Designing a nanobody against an RpiR family regulator

The target is an RpiR family transcriptional regulator from Lactobacillales, and the sequence used may represent just one of its domains. The site joins the side of a helix to a nearby strand and its adjoining loops.

Target sequence: MELPNITDLSEVESAIYRYIIQNDEKIALMRVRDLAEGSHTSPTSVMRFIKKMGFDSFPEFKLHYKQKQTAVHEHSPSIDSYFDLLNRKNFKNNLEAQVDYFAEAIIRSSPVIFLGLGASGSIASYASRKIANLGYNSFALSDRSYPISSRLDPKRESLLIFLSVSGNTVEMVDIATQFAGNPLVKIGVITSDPTSRLGEKADYLLDYIGNNERAHIYYDLSSQIPSVFLLELIINSVRQKNQL

The binder is a nanobody of 125 residues, numbered sequentially, as the target is, rather than by an antibody scheme.

Starting sequence: QVQLVESGGGLVQAGGSLRLSCAASGRTVSRLAIGWFRQAPGKEREFVAAISSSRDNTYYADSVKGRFTISRDNAKNTVYLQMNSLKPEDTAVYYCAAAYGHRSLPDVADIYDYWGQGTQVTVSS

The two are predicted to dock like this:
Amino acid sequence: MELPNITDLSEVESAIYRYIIQNDEKIALMRVRDLAEGSHTSPTSVMRFIKKMGFDSFPEFKLHYKQKQTAVHEHSPSIDSYFDLLNRKNFKNNLEAQVDYFAEAIIRSSPVIFLGLGASGSIASYASRKIANLGYNSFALSDRSYPISSRLDPKRESLLIFLSVSGNTVEMVDIATQFAGNPLVKIGVITSDPTSRLGEKADYLLDYIGNNERAHIYYDLSSQIPSVFLLELIINSVRQKNQL
Amino acid sequence: QVQLVESGGGLVQAGGSLRLSCAASGRTVSRLAIGWFRQAPGKEREFVAAISSSRDNTYYADSVKGRFTISRDNAKNTVYLQMNSLKPEDTAVYYCAAAYGHRSLPDVADIYDYWGQGTQVTVSS
């Protein structure tokens, strides 16, 4: 990560530098031509910049990036940073009230459907089973083609609970949009971005600050521990209200 | 970050009118639920009115229905509370508050994340 002082870069050099920073996970796989093409410059300009950075060749530059990526991986969040995901400051001051409102919505609704894709779909299955064990009509969906409308009761409130770290998962936003106009369907959202497309549609919202390890690296190492934590709080609140 | 600034308070005779403004910065008001709360000396803060984030659904406390109107002007990034037929019991500090994603709980102060400094409204008899 010893790049030169960017305040001294020409416009061409700045374009190359910005492209490298924005595409750091791909650099080790690129030829000089690929980098030139992506930065809208020439291979000659790219090689000049690489030599200005202190590398004698493009393979040497790529080896540095491979070593840098290994070092970043070995500097992955420490165990302490994982404990810090549950720091009270990562949640809103009104967390307890919002958990209770979410729990009350679950109690009065039938069905209670948890929705998510990928890992969030697995978490949805986890949460829905625990709610079902408390005696509620609850299940999980990770498939947008499922005929949700045929499972709703037109005379009762239904609750759709969306699990999405970004809050912008297209398939989830599409489902939420389909039901946002129905007064008997309430939308719950658990997300790390309250300003997201799902967050805007929520009747009940729980958000958190995640570890956000890399915004532009999409195969990613962001933990969903905060999501599971919030779900456990909701489930516990439902259980306590059941015992009364 | 959302910042809210109330204005338009003052002294008015009973039966008169005032318009309060809540100017927002940092985020457009069309993406926020905006609520008005008030607190009289020695009393708890109470809900007055709210407008939802995306459908302009409006909500009013029973004590102000028919007299107060909440509205949104997206071009000015401002929410208004038009207060008509004012009564001495409307005397309070009025606070603007904002939140994301709270379509079902507009009257619950606990869901609002951002609060203005308040503006005094005094209604003389």

All structures and outcomes here are computed predictions, not laboratory measurements.

Initially, the binder's CDR1 loop sets Arg27 and Arg31 against the target's Glu200, and CDR3 supplies the other contacts. Its Tyr100 rests on the target's Pro194 and Thr195, and its Arg103 and Ser104 engage the target's Asp203. Binder residues Leu105, Val108 and Ile111 gather around Tyr101 on the target helix, while Asp110 and Asp113 reach the target's Asn94 and Lys92, respectively.

1. Two CDR3 mutations, glycine 101 to aspartate and aspartate 110 to proline, are computed to be unfavorable relative to the starting design. Gly101 had only grazed the target's Gly199, Ala202 and Asp203, while Asp110 had lain against its Ala97 and made a backbone hydrogen bond to its Asn94. The variant has no reliable placement on the target. Aspartate may add bulk and charge in a tight space, and proline may distort the backbone, but their effects cannot be separated.

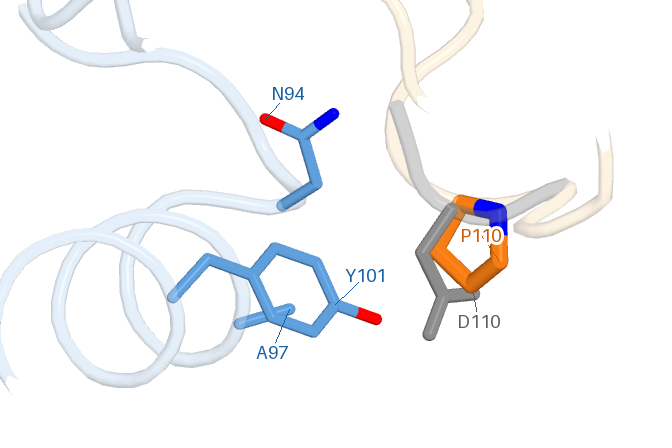
Aspartate 110 to proline, overlaid on the earlier pose near target Asn94, Ala97 and Tyr101, with the old side chain gray, the new one orange and target residues blue. In every panel, a dashed line is a polar contact in that particular model; a bond that most other predictions lack is treated as absent in the text.

2. Changing tyrosine 100 to serine in CDR3 is computed to be unfavorable. The tyrosine had packed against the target's Pro194 and Thr195, and without it no convincing complex is predicted. An aromatic ring offers a broad surface for a proline to lie against, and serine is probably too small to replace it. The starting design remains the best so far.

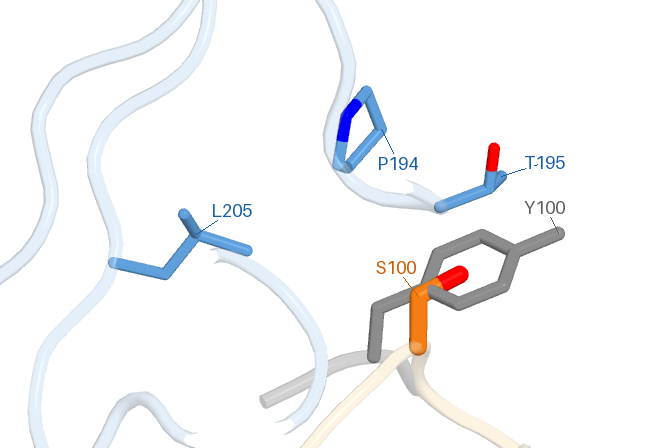
Tyrosine 100 to serine, overlaid on the earlier pose beside target Pro194, Thr195 and Leu205.

3. The mutation of aspartate 113 to serine, late in CDR3, is computed to be favorable. Aspartate had formed a salt bridge with the target's Lys92, whereas serine packs against that lysine and hydrogen-bonds to the target's Asn94. Elsewhere, the binder's Arg31 gains a hydrogen bond to the backbone of target Thr195, and its His102 now packs against and bonds to target Gln98. Exposed salt bridges often contribute little, and the smaller, neutral residue may let the loop settle more closely. This becomes the best design so far.

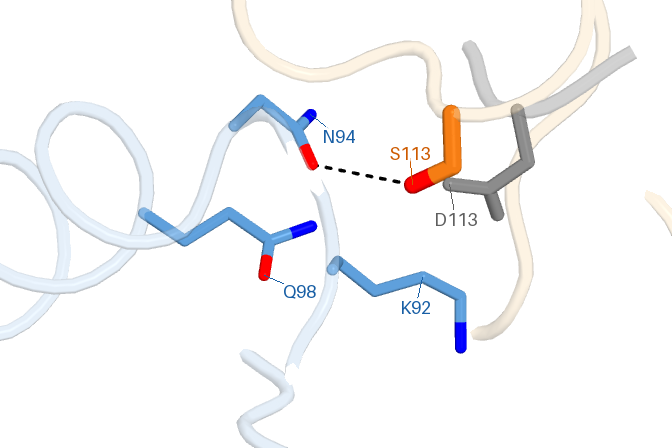
Aspartate 113 to serine, with target Lys92, Asn94 and Gln98.

4. With Ser113 in place, arginine 103 to asparagine in CDR3 is computed to be favorable. Arginine had packed against the target's Lys201 and Asp203, bonding to the backbone of the first and forming a salt bridge with the second. Asparagine instead hydrogen-bonds to the backbone of target Ala202, and the binder's Ser53 gains a bond to the backbone of target Glu200. A short amide may suit this exposed main chain better than a long, flexible charged group. Asn103 is carried forward.

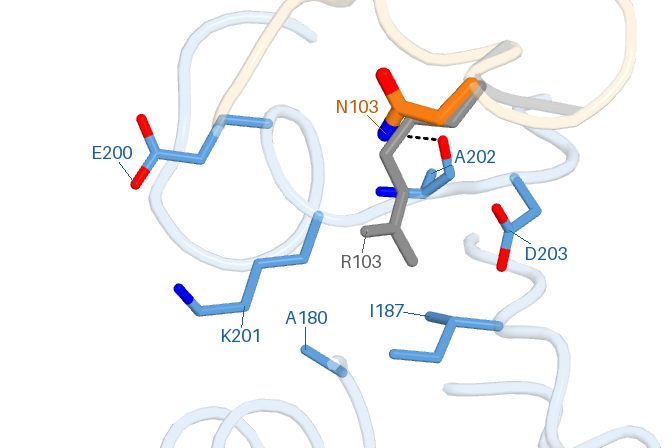
Arginine 103 to asparagine, among target Ala180, Ile187 and residues Glu200 through Asp203.

5. Serine 104 to alanine together with aspartate 110 to glutamate, both in CDR3, is computed to be strongly unfavorable. In the best design so far, Ser104 hydrogen-bonds to the target's Lys186 and Asp203 and packs against the latter, while Asp110 bonds through its backbone to the target's Asn94. The double mutant cannot be placed with confidence. One mutation removes a hydroxyl and the other lengthens an acid, and this design alone cannot show which matters.

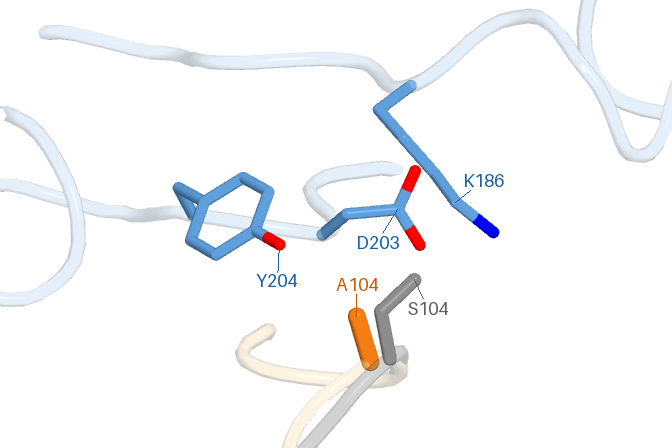
Serine 104 to alanine in the double mutant, with target Lys186, Asp203 and Tyr204.

6. On its own, serine 104 to alanine is computed to be strongly unfavorable. Again no dependable pose emerges, so this mutation is enough to account for the previous result. Alanine is close to serine in size but cannot make side-chain hydrogen bonds to the target's Lys186 and Asp203. The likely lesson is that these two charged groups need a polar partner.

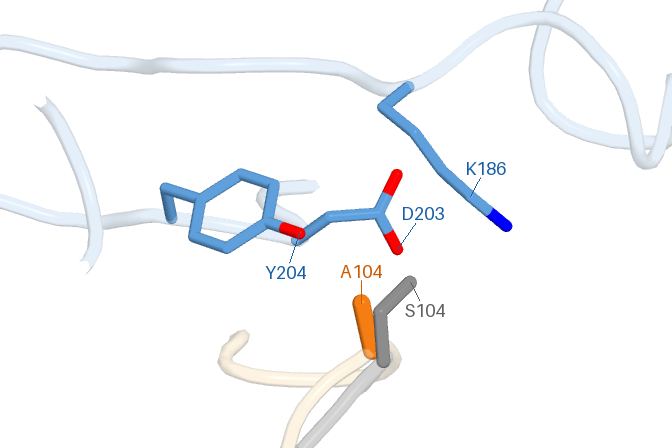
Serine 104 to alanine alone, with target Lys186, Asp203 and Tyr204.

7. Aspartate 110 to glutamate by itself is computed to be roughly neutral. Both residues make the same hydrogen bond to the target's Asn94. Because that bond uses the binder's backbone, an extra methylene in the side chain would be expected to matter little. The best design so far is unchanged and keeps Asp110.

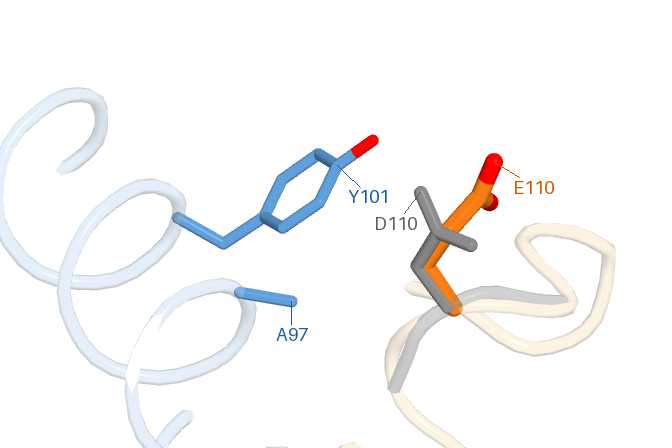
Aspartate 110 to glutamate, near target Ala97 and Tyr101.

8. A strongly unfavorable result is computed for valine 108 to lysine in CDR3. Lysine packs against the target's Tyr101 just as valine did, and the binder's Asp110 even gains a hydrogen bond to that tyrosine. The contacts therefore do not explain the decline. A flexible, charged side chain may support the loop less well than compact, nonpolar valine, which is retained.

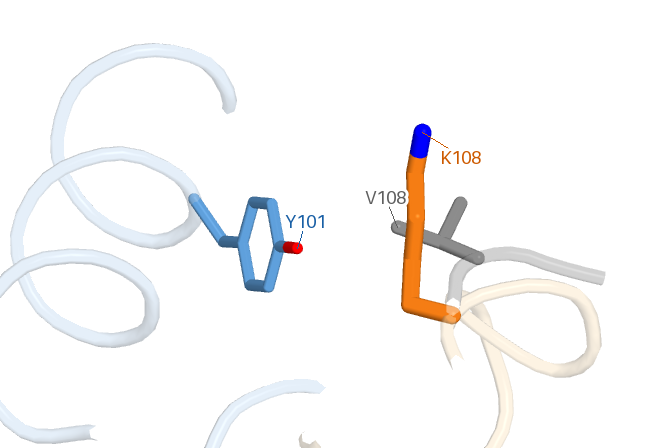
Valine 108 to lysine, beside target Tyr101.

9. In CDR1, arginine 31 to tyrosine is computed to be strongly unfavorable. Arginine had made both a salt bridge with the target's Glu200 and a hydrogen bond to the backbone of its Thr195. With tyrosine, the prediction finds no trustworthy arrangement of the two proteins. The neutral ring cannot form a salt bridge and probably cannot reach both partners as the guanidinium group does.

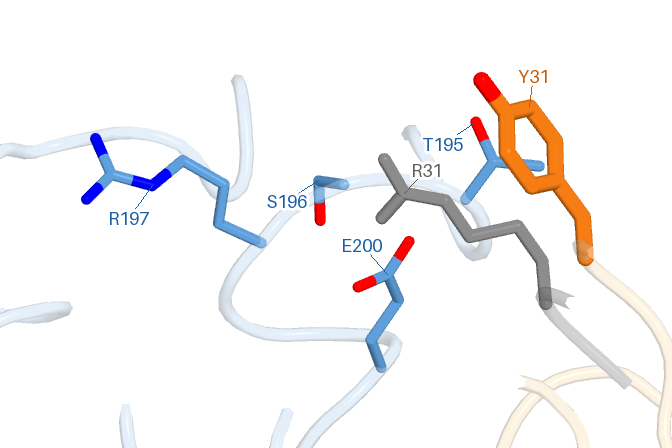
Arginine 31 to tyrosine, with target Thr195, Ser196, Arg197 and Glu200.

10. Combining asparagine 103 to tyrosine with serine 113 to threonine is computed to be strongly unfavorable. Asn103 had bonded to the backbone of target Ala202, and Ser113 had touched target Lys92 and bonded to target Asn94. The variant's position on the target is uncertain. A rigid ring could fit poorly where the amide sat, or threonine's extra methyl could crowd its neighbors, but neither mutation is tested alone. Both are discarded.

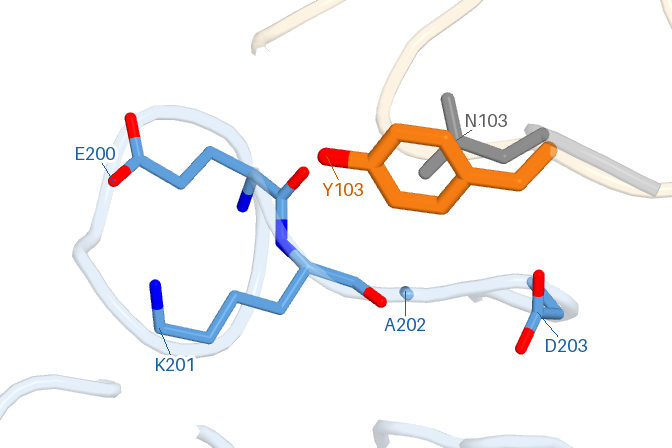
Asparagine 103 to tyrosine, overlaid on the earlier pose beside target Glu200, Lys201, Ala202 and Asp203.

11. The CDR3 pair histidine 102 to glutamine and serine 104 to asparagine is computed to be favorable. His102 had packed against the target's Gln98, Tyr204 and Leu205, with hydrogen bonds to Gln98 and the Ala202 backbone. Gln102 trades these for a bond to the backbone of target Leu205. Asn104 keeps serine's bond to target Lys186, adds bonds to target Tyr101 and Tyr204, packs against Asp203 and Tyr204, and now bonds to Asp203 backbone to backbone.

The neighboring binder residues also change partners: Gly101 gains main-chain bonds with target Tyr204 and Leu205, and Asn103 gains one with target Asp203. Meanwhile the binder's Leu105 and Val108 lose their packing on the target's tyrosines. The loop appears to exchange nonpolar contact for strand-like pairing, although neither mutation can be credited separately. Both are carried into the new best design so far.

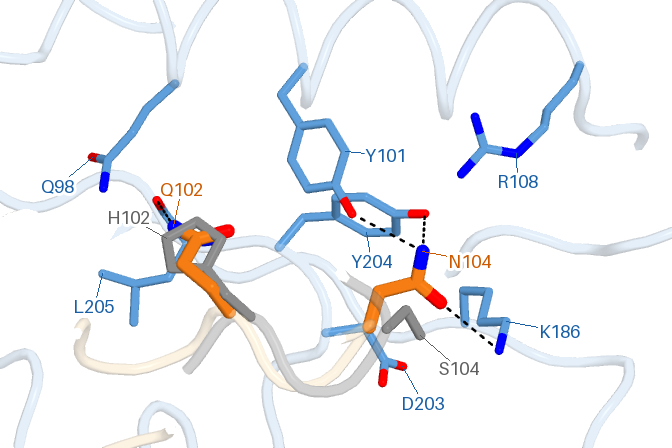
Histidine 102 to glutamine and serine 104 to asparagine, with target Gln98, Tyr101, Arg108, Lys186, Asp203, Tyr204 and Leu205.

12. For tyrosine 112 to histidine in CDR3, the computed effect is strongly unfavorable. Tyr112 had bonded to the target's Asn94 through its backbone, and the variant has no well-defined pose. Histidine has the same backbone atoms, so that contact does not explain the result. The larger ring may help hold the loop in shape.

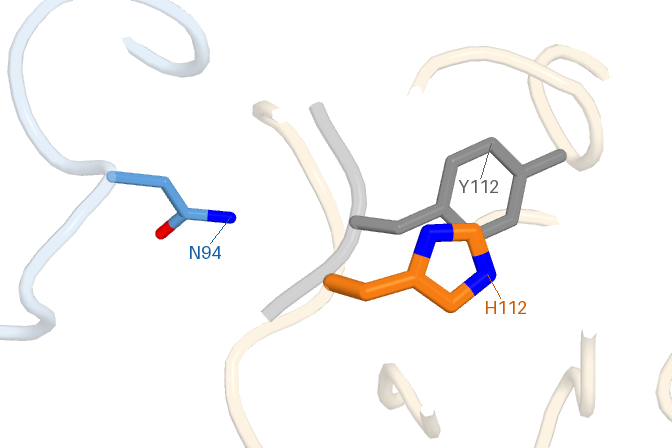
Tyrosine 112 to histidine, near target Asn94.

13. Asparagine 103 to aspartate with proline 106 to lysine, both in CDR3, is computed to be strongly unfavorable. By now Asn103 bonds to the backbone of target Glu200, Ala202 and Asp203, and Pro106 packs against target Tyr101. No credible complex is predicted for the variant. Aspartate lacks the amide's hydrogen-bond donor and brings negative charge near two target acids, while lysine gives up proline's rigidity. Either change could be responsible.

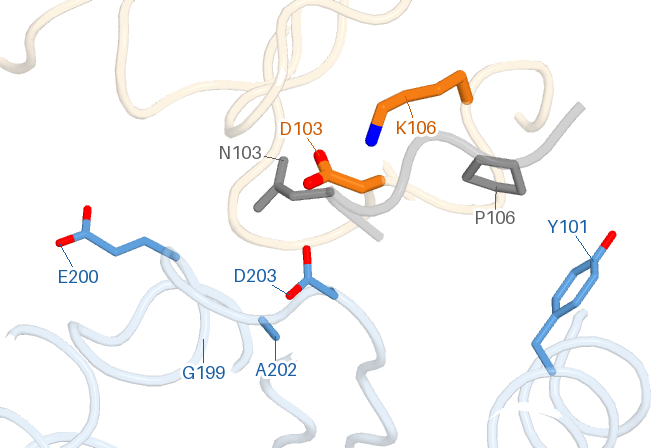
Asparagine 103 to aspartate and proline 106 to lysine, with target Tyr101, Gly199, Glu200, Ala202 and Asp203.

14. Leucine 105 to phenylalanine in CDR3 is computed to be strongly unfavorable. In the best design so far, leucine only brushes the target's Tyr101, yet phenylalanine leaves the binder without a reliable placement. So slight a contact does not account for the effect. The larger ring may crowd the target helix or alter the loop, and leucine stays.

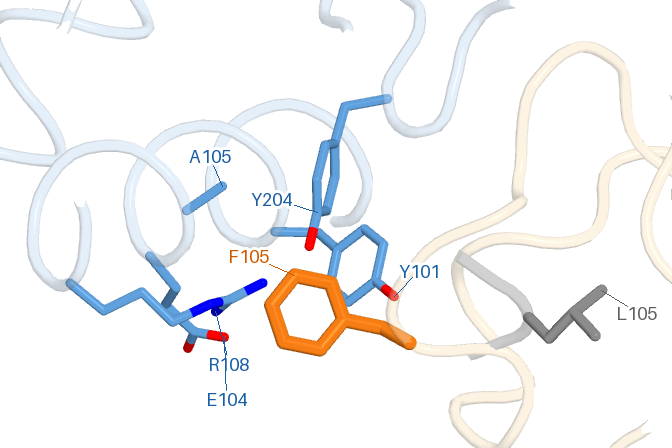
Leucine 105 to phenylalanine, overlaid on the earlier pose near target Tyr101, Glu104, Ala105, Arg108 and Tyr204.

The best design overall is design 11, which carries histidine 102 to glutamine, arginine 103 to asparagine, serine 104 to asparagine and aspartate 113 to serine. It is computed to be far more favorable than the starting design, and its interface is predicted with confidence.

Final sequence: QVQLVESGGGLVQAGGSLRLSCAASGRTVSRLAIGWFRQAPGKEREFVAAISSSRDNTYYADSVKGRFTISRDNAKNTVYLQMNSLKPEDTAVYYCAAAYGQNNLPDVADIYSYWGQGTQVTVSS

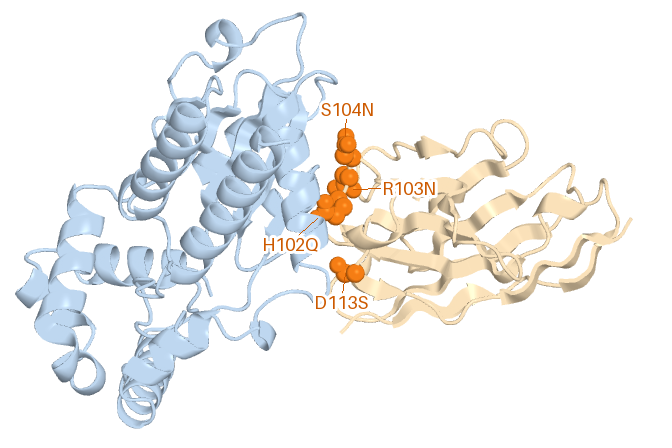
The final complex, with the target pale blue, the binder pale orange and the side chains that differ from the start as orange spheres.

Against this target, the predictions favor a CDR3 that pairs with the main chain from target Ala202 to Leu205. Binder Gly101 and the neutral amides at 102 to 104 supply that pairing, and position 104 appears to need a polar side chain for target Lys186. Alongside, the predictions favor an aromatic ring at binder position 100 over target Pro194 and Thr195, and arginine at 31 facing target Glu200.

On the helix side, the favored binder lays nonpolar Pro106 and Ile111 against target Tyr101, offers the backbone of residues 110 to 112 to target Asn94, and places a small, neutral serine at 113 near target Lys92, Asn94 and Gln98. Position 110 tolerates either acid. The predictions argue against serine at 100, alanine at 104 and tyrosine at 31, and less conclusively against the mutations that fare poorly only in pairs. They also disfavor phenylalanine at 105, lysine at 108 and histidine at 112, a reminder that a side chain with little direct contact may still matter to the interface.